# Supplementary Note: Sequential Edits to a Nanobody Against a BrnT Family Toxin

The target was a BrnT family toxin from Pseudomonadota.

Target sequence: MEISFDPAKSERNVRERGLPFTMAREFEWDSAVIEEDVRVDYGERRYCAFGYIAVRLFALVFTPRAGKIHVISLRKANSREVKRYAET

Starting nanobody, numbered, like the target, sequentially along the chain shown: QVKLEESGGGLVQAGGSLRLSCAASGSVSTIIEMGWFRQAPGKEREFVADITGDGRATYYADSVKGRFTIYRDNYKNTVYLQMNSLKPEDTAVYYCNALALPGMRQYWGQGTQVTVSS

Here is the predicted structure of the unmutated complex.
């Protein structure tokens, strides 16, 4: 899956969370649970995907753009989200 | 399953205009993005333009900005590409593409030929 992102946002995410957005290249889409993110209106639709990178569950916020997945945010899933993912 | 059917291709003189159409059928409510790619002989397929499933955001390749406009008709589940100020380098087979949930699956149309003569 090809991705794009704002490099400054990826660098900030490394500083704050230790997670470069390039990790999203290994995101497992076939098993992901995806919901539209309706919490904020940015003038575009955003989606939140819960899915694995290696052995850990992540929350990936993205928008489809130019035939790619434009990564907006990447963080580890919390325990409640892991439980919710397992129930689906 | 999503099916895409392109139309509107043809032969046009440089400086002319053409409108491509892509009609989606099947599981159309699952589509989150539709767009256009093109492939000229001996070249790789390249991105042209796309539009989100709700029509709120559009994106364009630099080579077509200001000349091409993508838009959709929600009643017909149809996406259009208005191509103005056509140049010989726009000559290609144009493919409609859709991205759908679940699984982030891509669907492709059969392609429609656009030929721009000098």

All structures here were modelled, and every binding effect was predicted by scoring those modelled interfaces; nothing was measured.

## 1. Y59I

In silico, Y59I should not alter affinity for the target. Residue 59 lies in the binder's CDR2. The starting design had no dependable modelled interface, so the role of Y59 could not be read. In the mutant, I59 lay against target R65. Isoleucine offers a greasy surface but no hydroxyl or aromatic ring. The edit was not carried forward, and Y59 stayed in the parent.

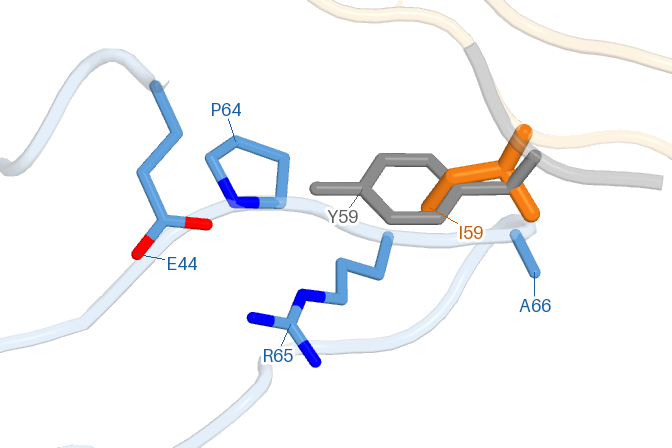
Close-up of Y59I, with the old side chain in gray, the new one in orange and target residues E44, P64, R65 and A66 in blue. Throughout, dashed lines are the polar contacts of just the one model drawn; the text goes by what most predictions agree on, which may be fewer bonds.

## 2. D50V + D54E + Y59M + G103V

Under D50V + D54E + Y59M + G103V, predicted affinity for the target went down. Three edits fell in CDR2 and one, G103V, in CDR3. D50V removed a negative charge, D54E kept one on a longer side chain, Y59M gave up an aromatic ring, and G103V added bulk. Neither the parent nor the mutant had a reliable modelled interface, so the contacts did not explain the drop or assign it to one edit. All four were dropped.

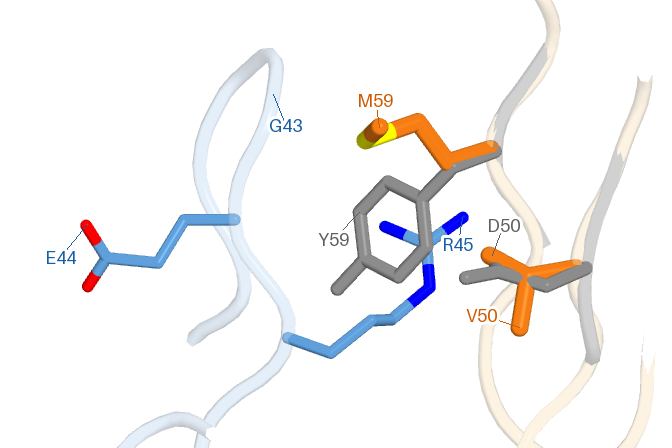
Close-up of Y59M and D50V near target residues G43, E44 and R45, with the old binder laid onto the new pose.

## 3. D50F

Note on D50F: predicted binding went down. This edit replaced a small, negatively charged CDR2 side chain with a large aromatic one. With no trustworthy interface modelled before or after, no lost contact could be named. The loss of charge and the added bulk were both possible causes, and the model did not separate them. The parent kept D50.

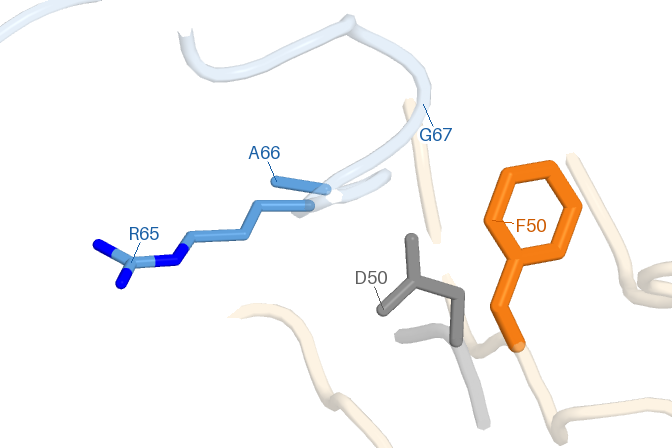
Close-up of D50F, with target residues R65, A66 and G67 drawn.

## 4. L101I

Predicted binding with L101I improved. Residue 101 sits in CDR3. The parent's L101 had no contact that could be trusted, whereas I101 was modelled against I34, on a target strand. Both side chains are hydrophobic and similar in size, so the difference was probably one of shape and fit rather than of chemical type. L101I was carried forward into the new parent.

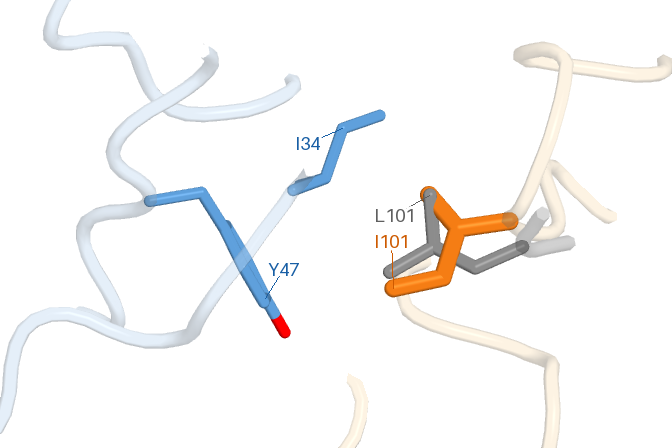
Close-up of L101I, with target residues I34 and Y47 drawn.

## 5. D50N + G53R + Y59T

The D50N + G53R + Y59T variant was scored against the parent, and its predicted binding was judged worse. All three positions are in CDR2. In the parent, the D50 side chain hydrogen-bonded to the backbone of target A66, G53 only grazed R45, and Y59 hydrogen-bonded to E44 and R65 while stacking against R65. None of these contacts was reliably modelled in the mutant. Threonine is much smaller than tyrosine, which may have contributed, but the edits came together and none could be blamed alone. The parent was unchanged.

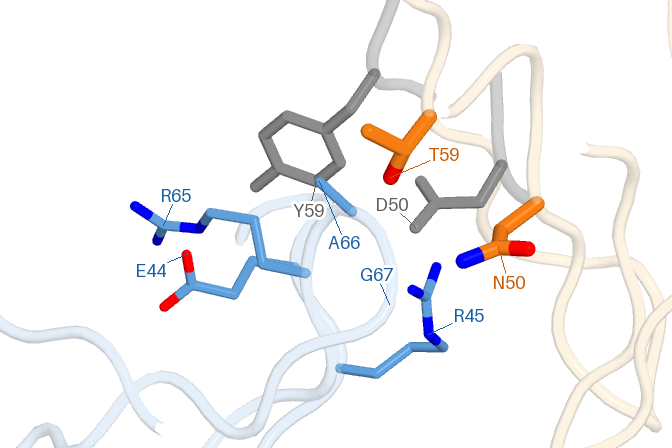
Close-up of D50N and Y59T, with target residues E44, R45, R65, A66 and G67 drawn.

## 6. D50N + G103T + R105S

In silico, D50N + G103T + R105S should lower affinity for the target. In the parent, D50 in CDR2 hydrogen-bonded to the backbone of A66. In CDR3, G103 lightly touched W29 and D30, and R105 formed a salt bridge with D30 on a target helix. The mutant had no dependable interface. Serine carries no charge and could not replace the salt bridge, a plausible part of the loss, though the trial did not isolate it. None of the edits was kept.

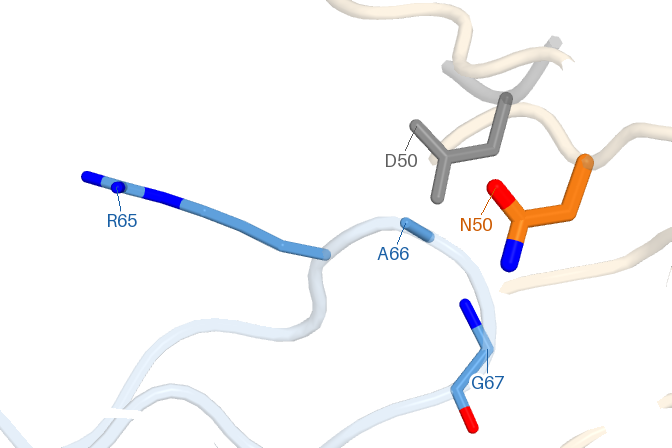
Close-up of D50N, with target residues R65, A66 and G67 drawn.

## 7. Q106R

Under Q106R, predicted affinity for the target went up by a large margin. Residue 106, in CDR3, made only slight contact with target G67 both before and after the edit. Elsewhere, binder F47 now lay against G67, and Y59 against A66. The small change at position 106 itself did not account for so large a gain; a modest resettling of the binder around the A66 and G67 loop may have. Q106R was carried forward.

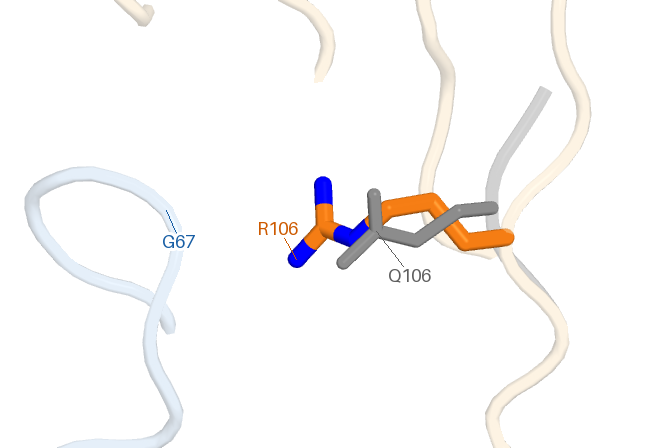
Close-up of Q106R, with target residue G67 drawn.

## 8. A57N

Note on A57N: predicted binding went up. At position 57 in CDR2, the parent's alanine made no lasting contact with the target. The asparagine that replaced it rested against E44, in a target loop. Its longer, polar side chain probably suited this exposed, acidic spot better than a short methyl group. A57N joined the parent.

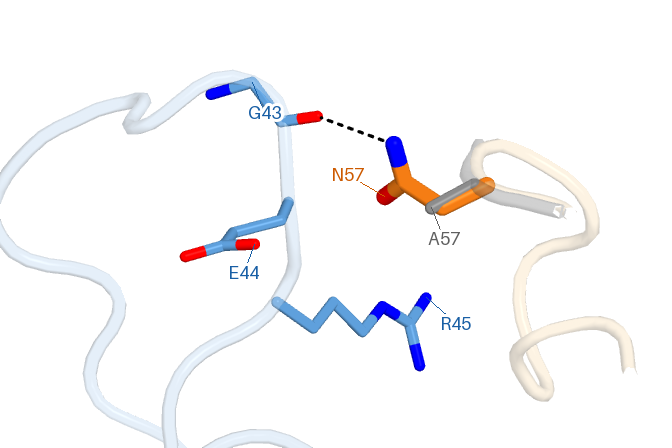
Close-up of A57N, with target residues G43, E44 and R45 drawn.

## 9. E33S + R56K + N57K

Predicted binding with E33S + R56K + N57K improved. In CDR1, E33 had lain against target P64, and S33 did the same. In CDR2, R56 had formed a salt bridge with D41 and covered G43, while K56 made no steady contact. Position 57 stayed against E44, now as lysine. The gain thus came despite a lost salt bridge, and the contacts did not show which edit produced it. All three were carried forward.

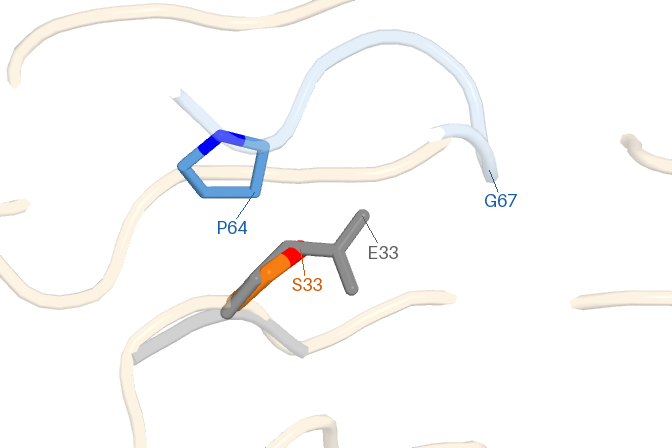
Close-up of E33S, with target residues P64 and G67 drawn.

## 10. K57N

The K57N variant was scored against the parent, and its predicted binding was judged equivalent. K57, in CDR2, had rested against target E44; N57 made only light contact with E44 and neighboring G43. Lysine's positive charge beside an acidic residue looked favorable on paper, but the model gave it no clear advantage over a neutral polar group. The parent kept K57.

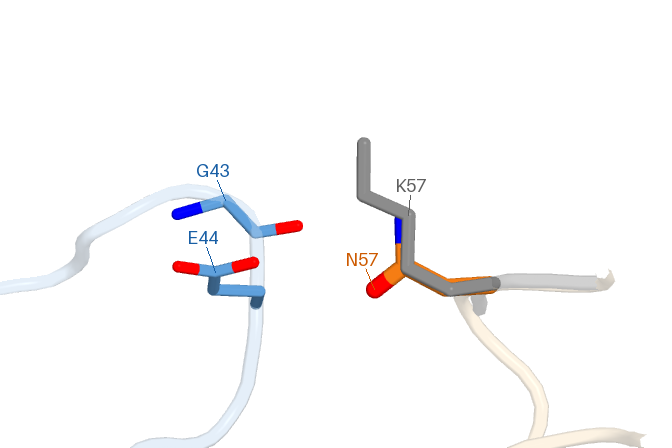
Close-up of K57N, with target residues G43 and E44 drawn.

## 11. K56V + Y59T + M104V

In silico, K56V + Y59T + M104V should sharply lower affinity for the target. In CDR2, K56 had no steady contact and V56 just grazed G43, while Y59 had covered R65 and A66 and T59 reached only A66. In CDR3, M104 had sat among W29, I34, F62 and I69; V104 kept W29 and I69, gained M1, and lost I34 and F62. Smaller side chains at 59 and 104 probably left the surface less well filled, though their shares could not be separated. The parent stood.

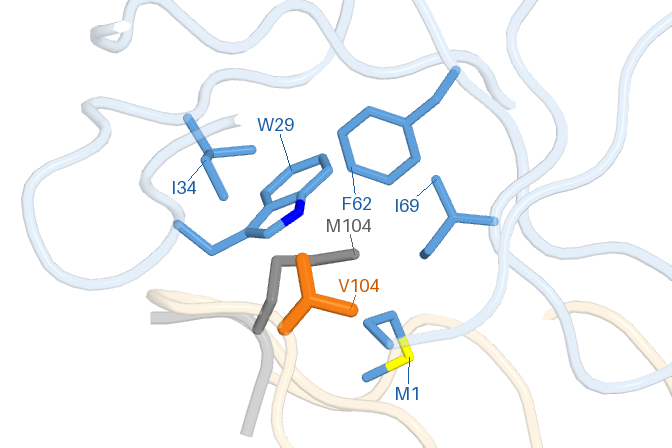
Close-up of M104V, with target residues M1, W29, I34, F62 and I69 drawn.

## 12. K56R

Under K56R, predicted affinity for the target held steady. K56, in CDR2, had made no lasting contact. R56 formed a salt bridge with target D41 and lay against G43. Such a bridge at an exposed loop may gain little overall, since both charges must give up water to form it. The edit was not carried forward here, and K56 remained.

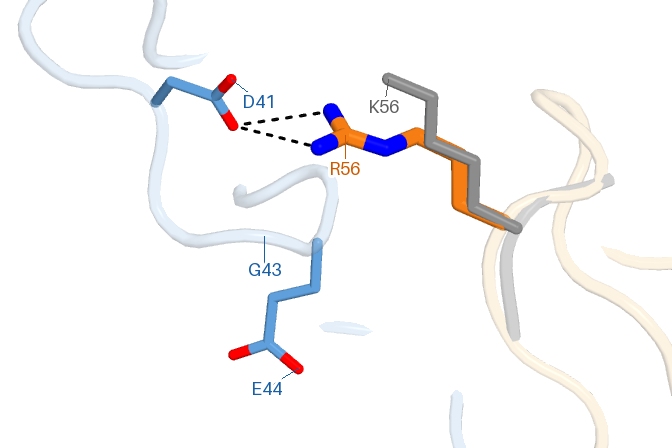
Close-up of K56R, with target residues D41, G43 and E44 drawn.

## 13. M34T + G53S + K56R + L99I

Note on M34T + G53S + K56R + L99I: predicted binding went up. Position 34, in CDR1, touched nothing on the target before or after. In CDR2, S53 lightly met R45 and Y47, and R56 regained its salt bridge with D41 while covering G43 and E44. In CDR3, I99 settled on I69, which L99 had only brushed, and M104 exchanged I34 for M1. K56R alone had made no difference, so the gain probably came from the other edits or from the combination. All four were carried forward.

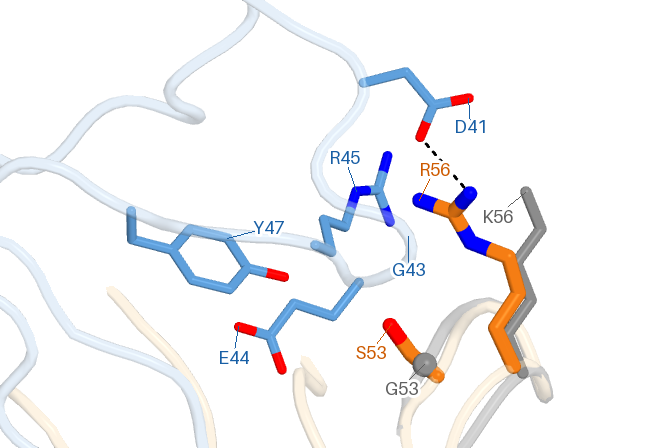
Close-up of K56R and G53S, with target residues D41, G43, E44, R45 and Y47 drawn.

## 14. Y59K

Predicted binding with Y59K worsened markedly. Y59, in CDR2, had hydrogen-bonded to target R65 and lain across R65 and A66. With K59, no trustworthy interface was modelled. Lysine has no aromatic ring and would bring a second positive charge close to R65, a likely source of repulsion. Y59 stayed.

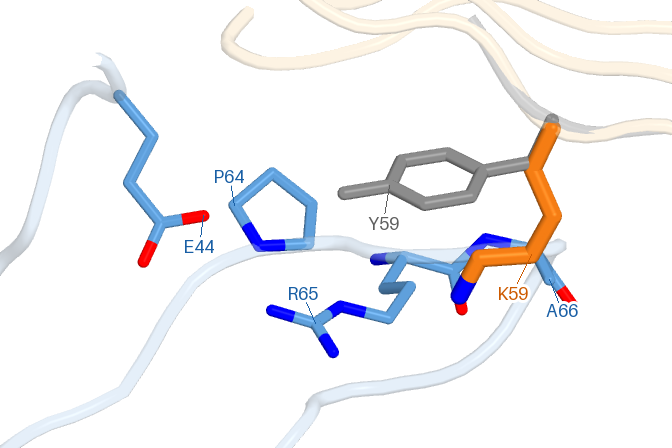
Close-up of Y59K, with the variant laid onto the parent's pose and target residues E44, P64, R65 and A66 drawn.

## 15. D50N

The D50N variant was scored against the parent, and its predicted binding was judged far worse. The CDR2 aspartate had hydrogen-bonded to the backbone of A66 and G67 and lain against A66. Asparagine kept the hydrogen bonds but lost the close packing. The two side chains are nearly the same size, so the missing negative charge was probably what mattered. D50 was retained.

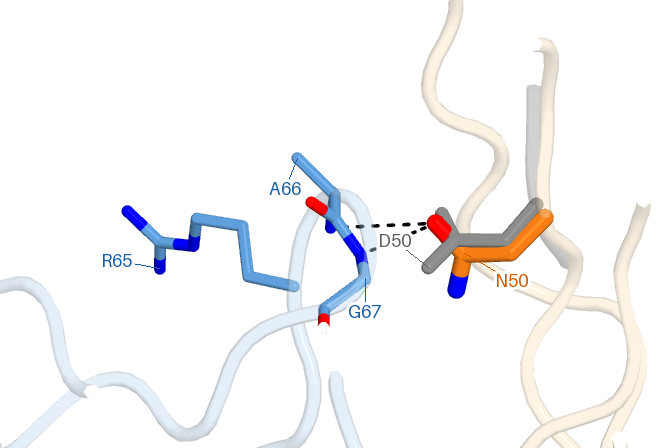
Close-up of D50N, with target residues R65, A66 and G67 drawn.

## 16. D54Y

In silico, D54Y should greatly lower affinity for the target. Both D54 and Y54, in CDR2, lay against target R45. Nearby, R56 lost its salt bridge with D41, while K57 moved onto G43. Tyrosine took away a negative charge that suited the positive R45, which may explain much of the drop. The parent kept D54.

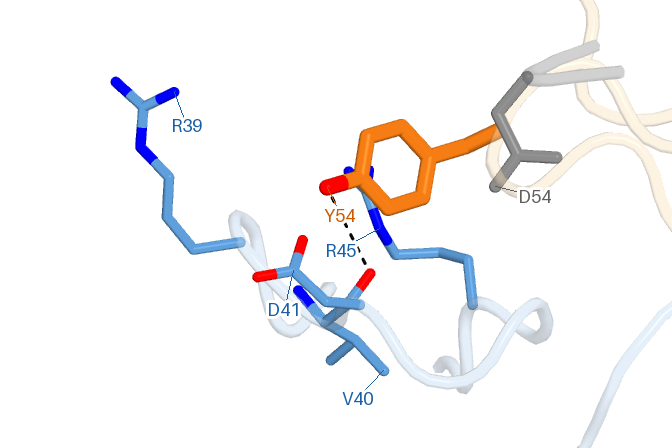
Close-up of D54Y, with target residues R39, V40, D41 and R45 drawn.

## 17. R56Q

Under R56Q, predicted affinity for the target held steady. R56, in CDR2, had bridged to D41 and covered G43 and E44. The neutral Q56 only skimmed G43 and E44. As with the earlier K56R, the salt bridge with D41 appeared to be worth little in the model. The edit was not adopted.

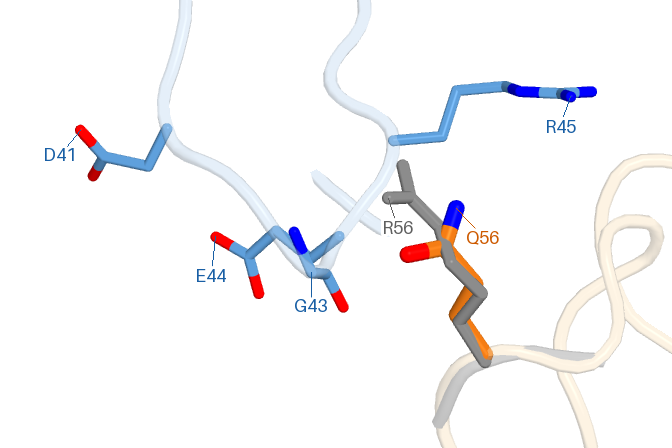
Close-up of R56Q, with target residues D41, G43, E44 and R45 drawn.

## 18. R106N

Note on R106N: predicted binding went down. In CDR3, the R106 side chain had hydrogen-bonded to the backbone of target G67. N106 lost that bond and made only slight contact with M1. Asparagine is shorter and uncharged, and probably could not reach the same partner. R106 remained in the parent.

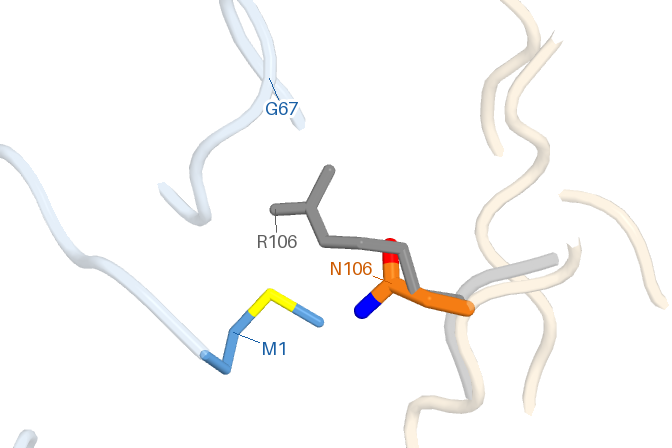
Close-up of R106N, with target residues M1 and G67 drawn.

## 19. S33W + D50Y + M104F

Predicted binding with S33W + D50Y + M104F worsened by a large margin. In the parent, S33 in CDR1 lay against P64, D50 in CDR2 held the backbone of A66 and G67, and M104 in CDR3 nestled among M1, W29, F62 and I69. No dependable interface survived in the mutant. Three bulky aromatic side chains may have been too large for these sites, but their effects could not be separated. None was kept.

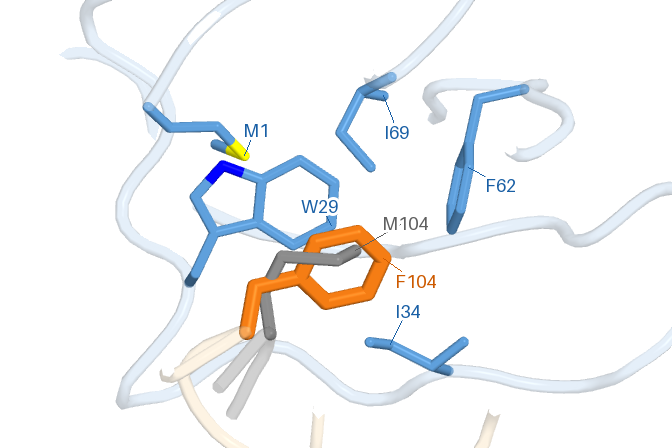
Close-up of M104F, with target residues M1, W29, I34, F62 and I69 drawn.

## Final design

The best design overall was the mutant from trial 13, predicted to bind far better than the start. It differed from the start by E33S, M34T, G53S, A57K, L99I, L101I and Q106R, with R56 restored to its original identity.

Final nanobody sequence: QVKLEESGGGLVQAGGSLRLSCAASGSVSTIISTGWFRQAPGKEREFVADITSDGRKTYYADSVKGRFTIYRDNYKNTVYLQMNSLKPEDTAVYYCNAIAIPGMRRYWGQGTQVTVSS

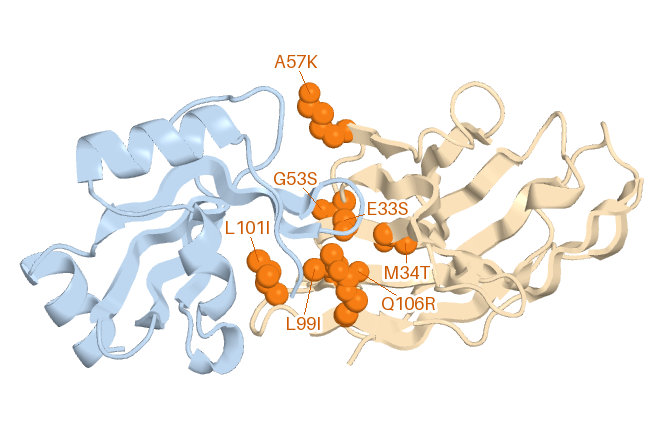
The whole final complex, with the target in pale blue, the binder in pale orange and the side chains that differ from the start as orange spheres.

## What this target wants from a binder

The predictions favor a binder that meets the target's A66 and G67 loop with a negative charge at position 50. Every replacement tried there (N, V, F and Y) came out worse, and D50N did so alone. Position 54 favors aspartate beside target R45; tyrosine was much worse, while glutamate was tried only in a group.

Position 59 favors tyrosine, which covers R65 and A66. Lysine is the clearest thing to avoid. Isoleucine looked neutral, but only in the starting design, whose pose was unreliable.

In CDR3, the predictions favor hydrophobic side chains against the target's greasy patch: isoleucine at 101 near I34 and Y47, and methionine at 104 among M1, W29, F62 and I69. Isoleucine at 99, against I69, arrived with other edits, so its own value is unproven. Valine and phenylalanine at 104 appeared only in losing groups, which makes them doubtful rather than excluded. Arginine at 106 was favored over both glutamine and asparagine.

Positions 56 and 57 are more forgiving. Arginine, lysine and glutamine at 56 scored alike, as did lysine and asparagine at 57, although asparagine there improved on alanine. A visible salt bridge, such as R56 with D41, is therefore no guarantee of a predicted gain.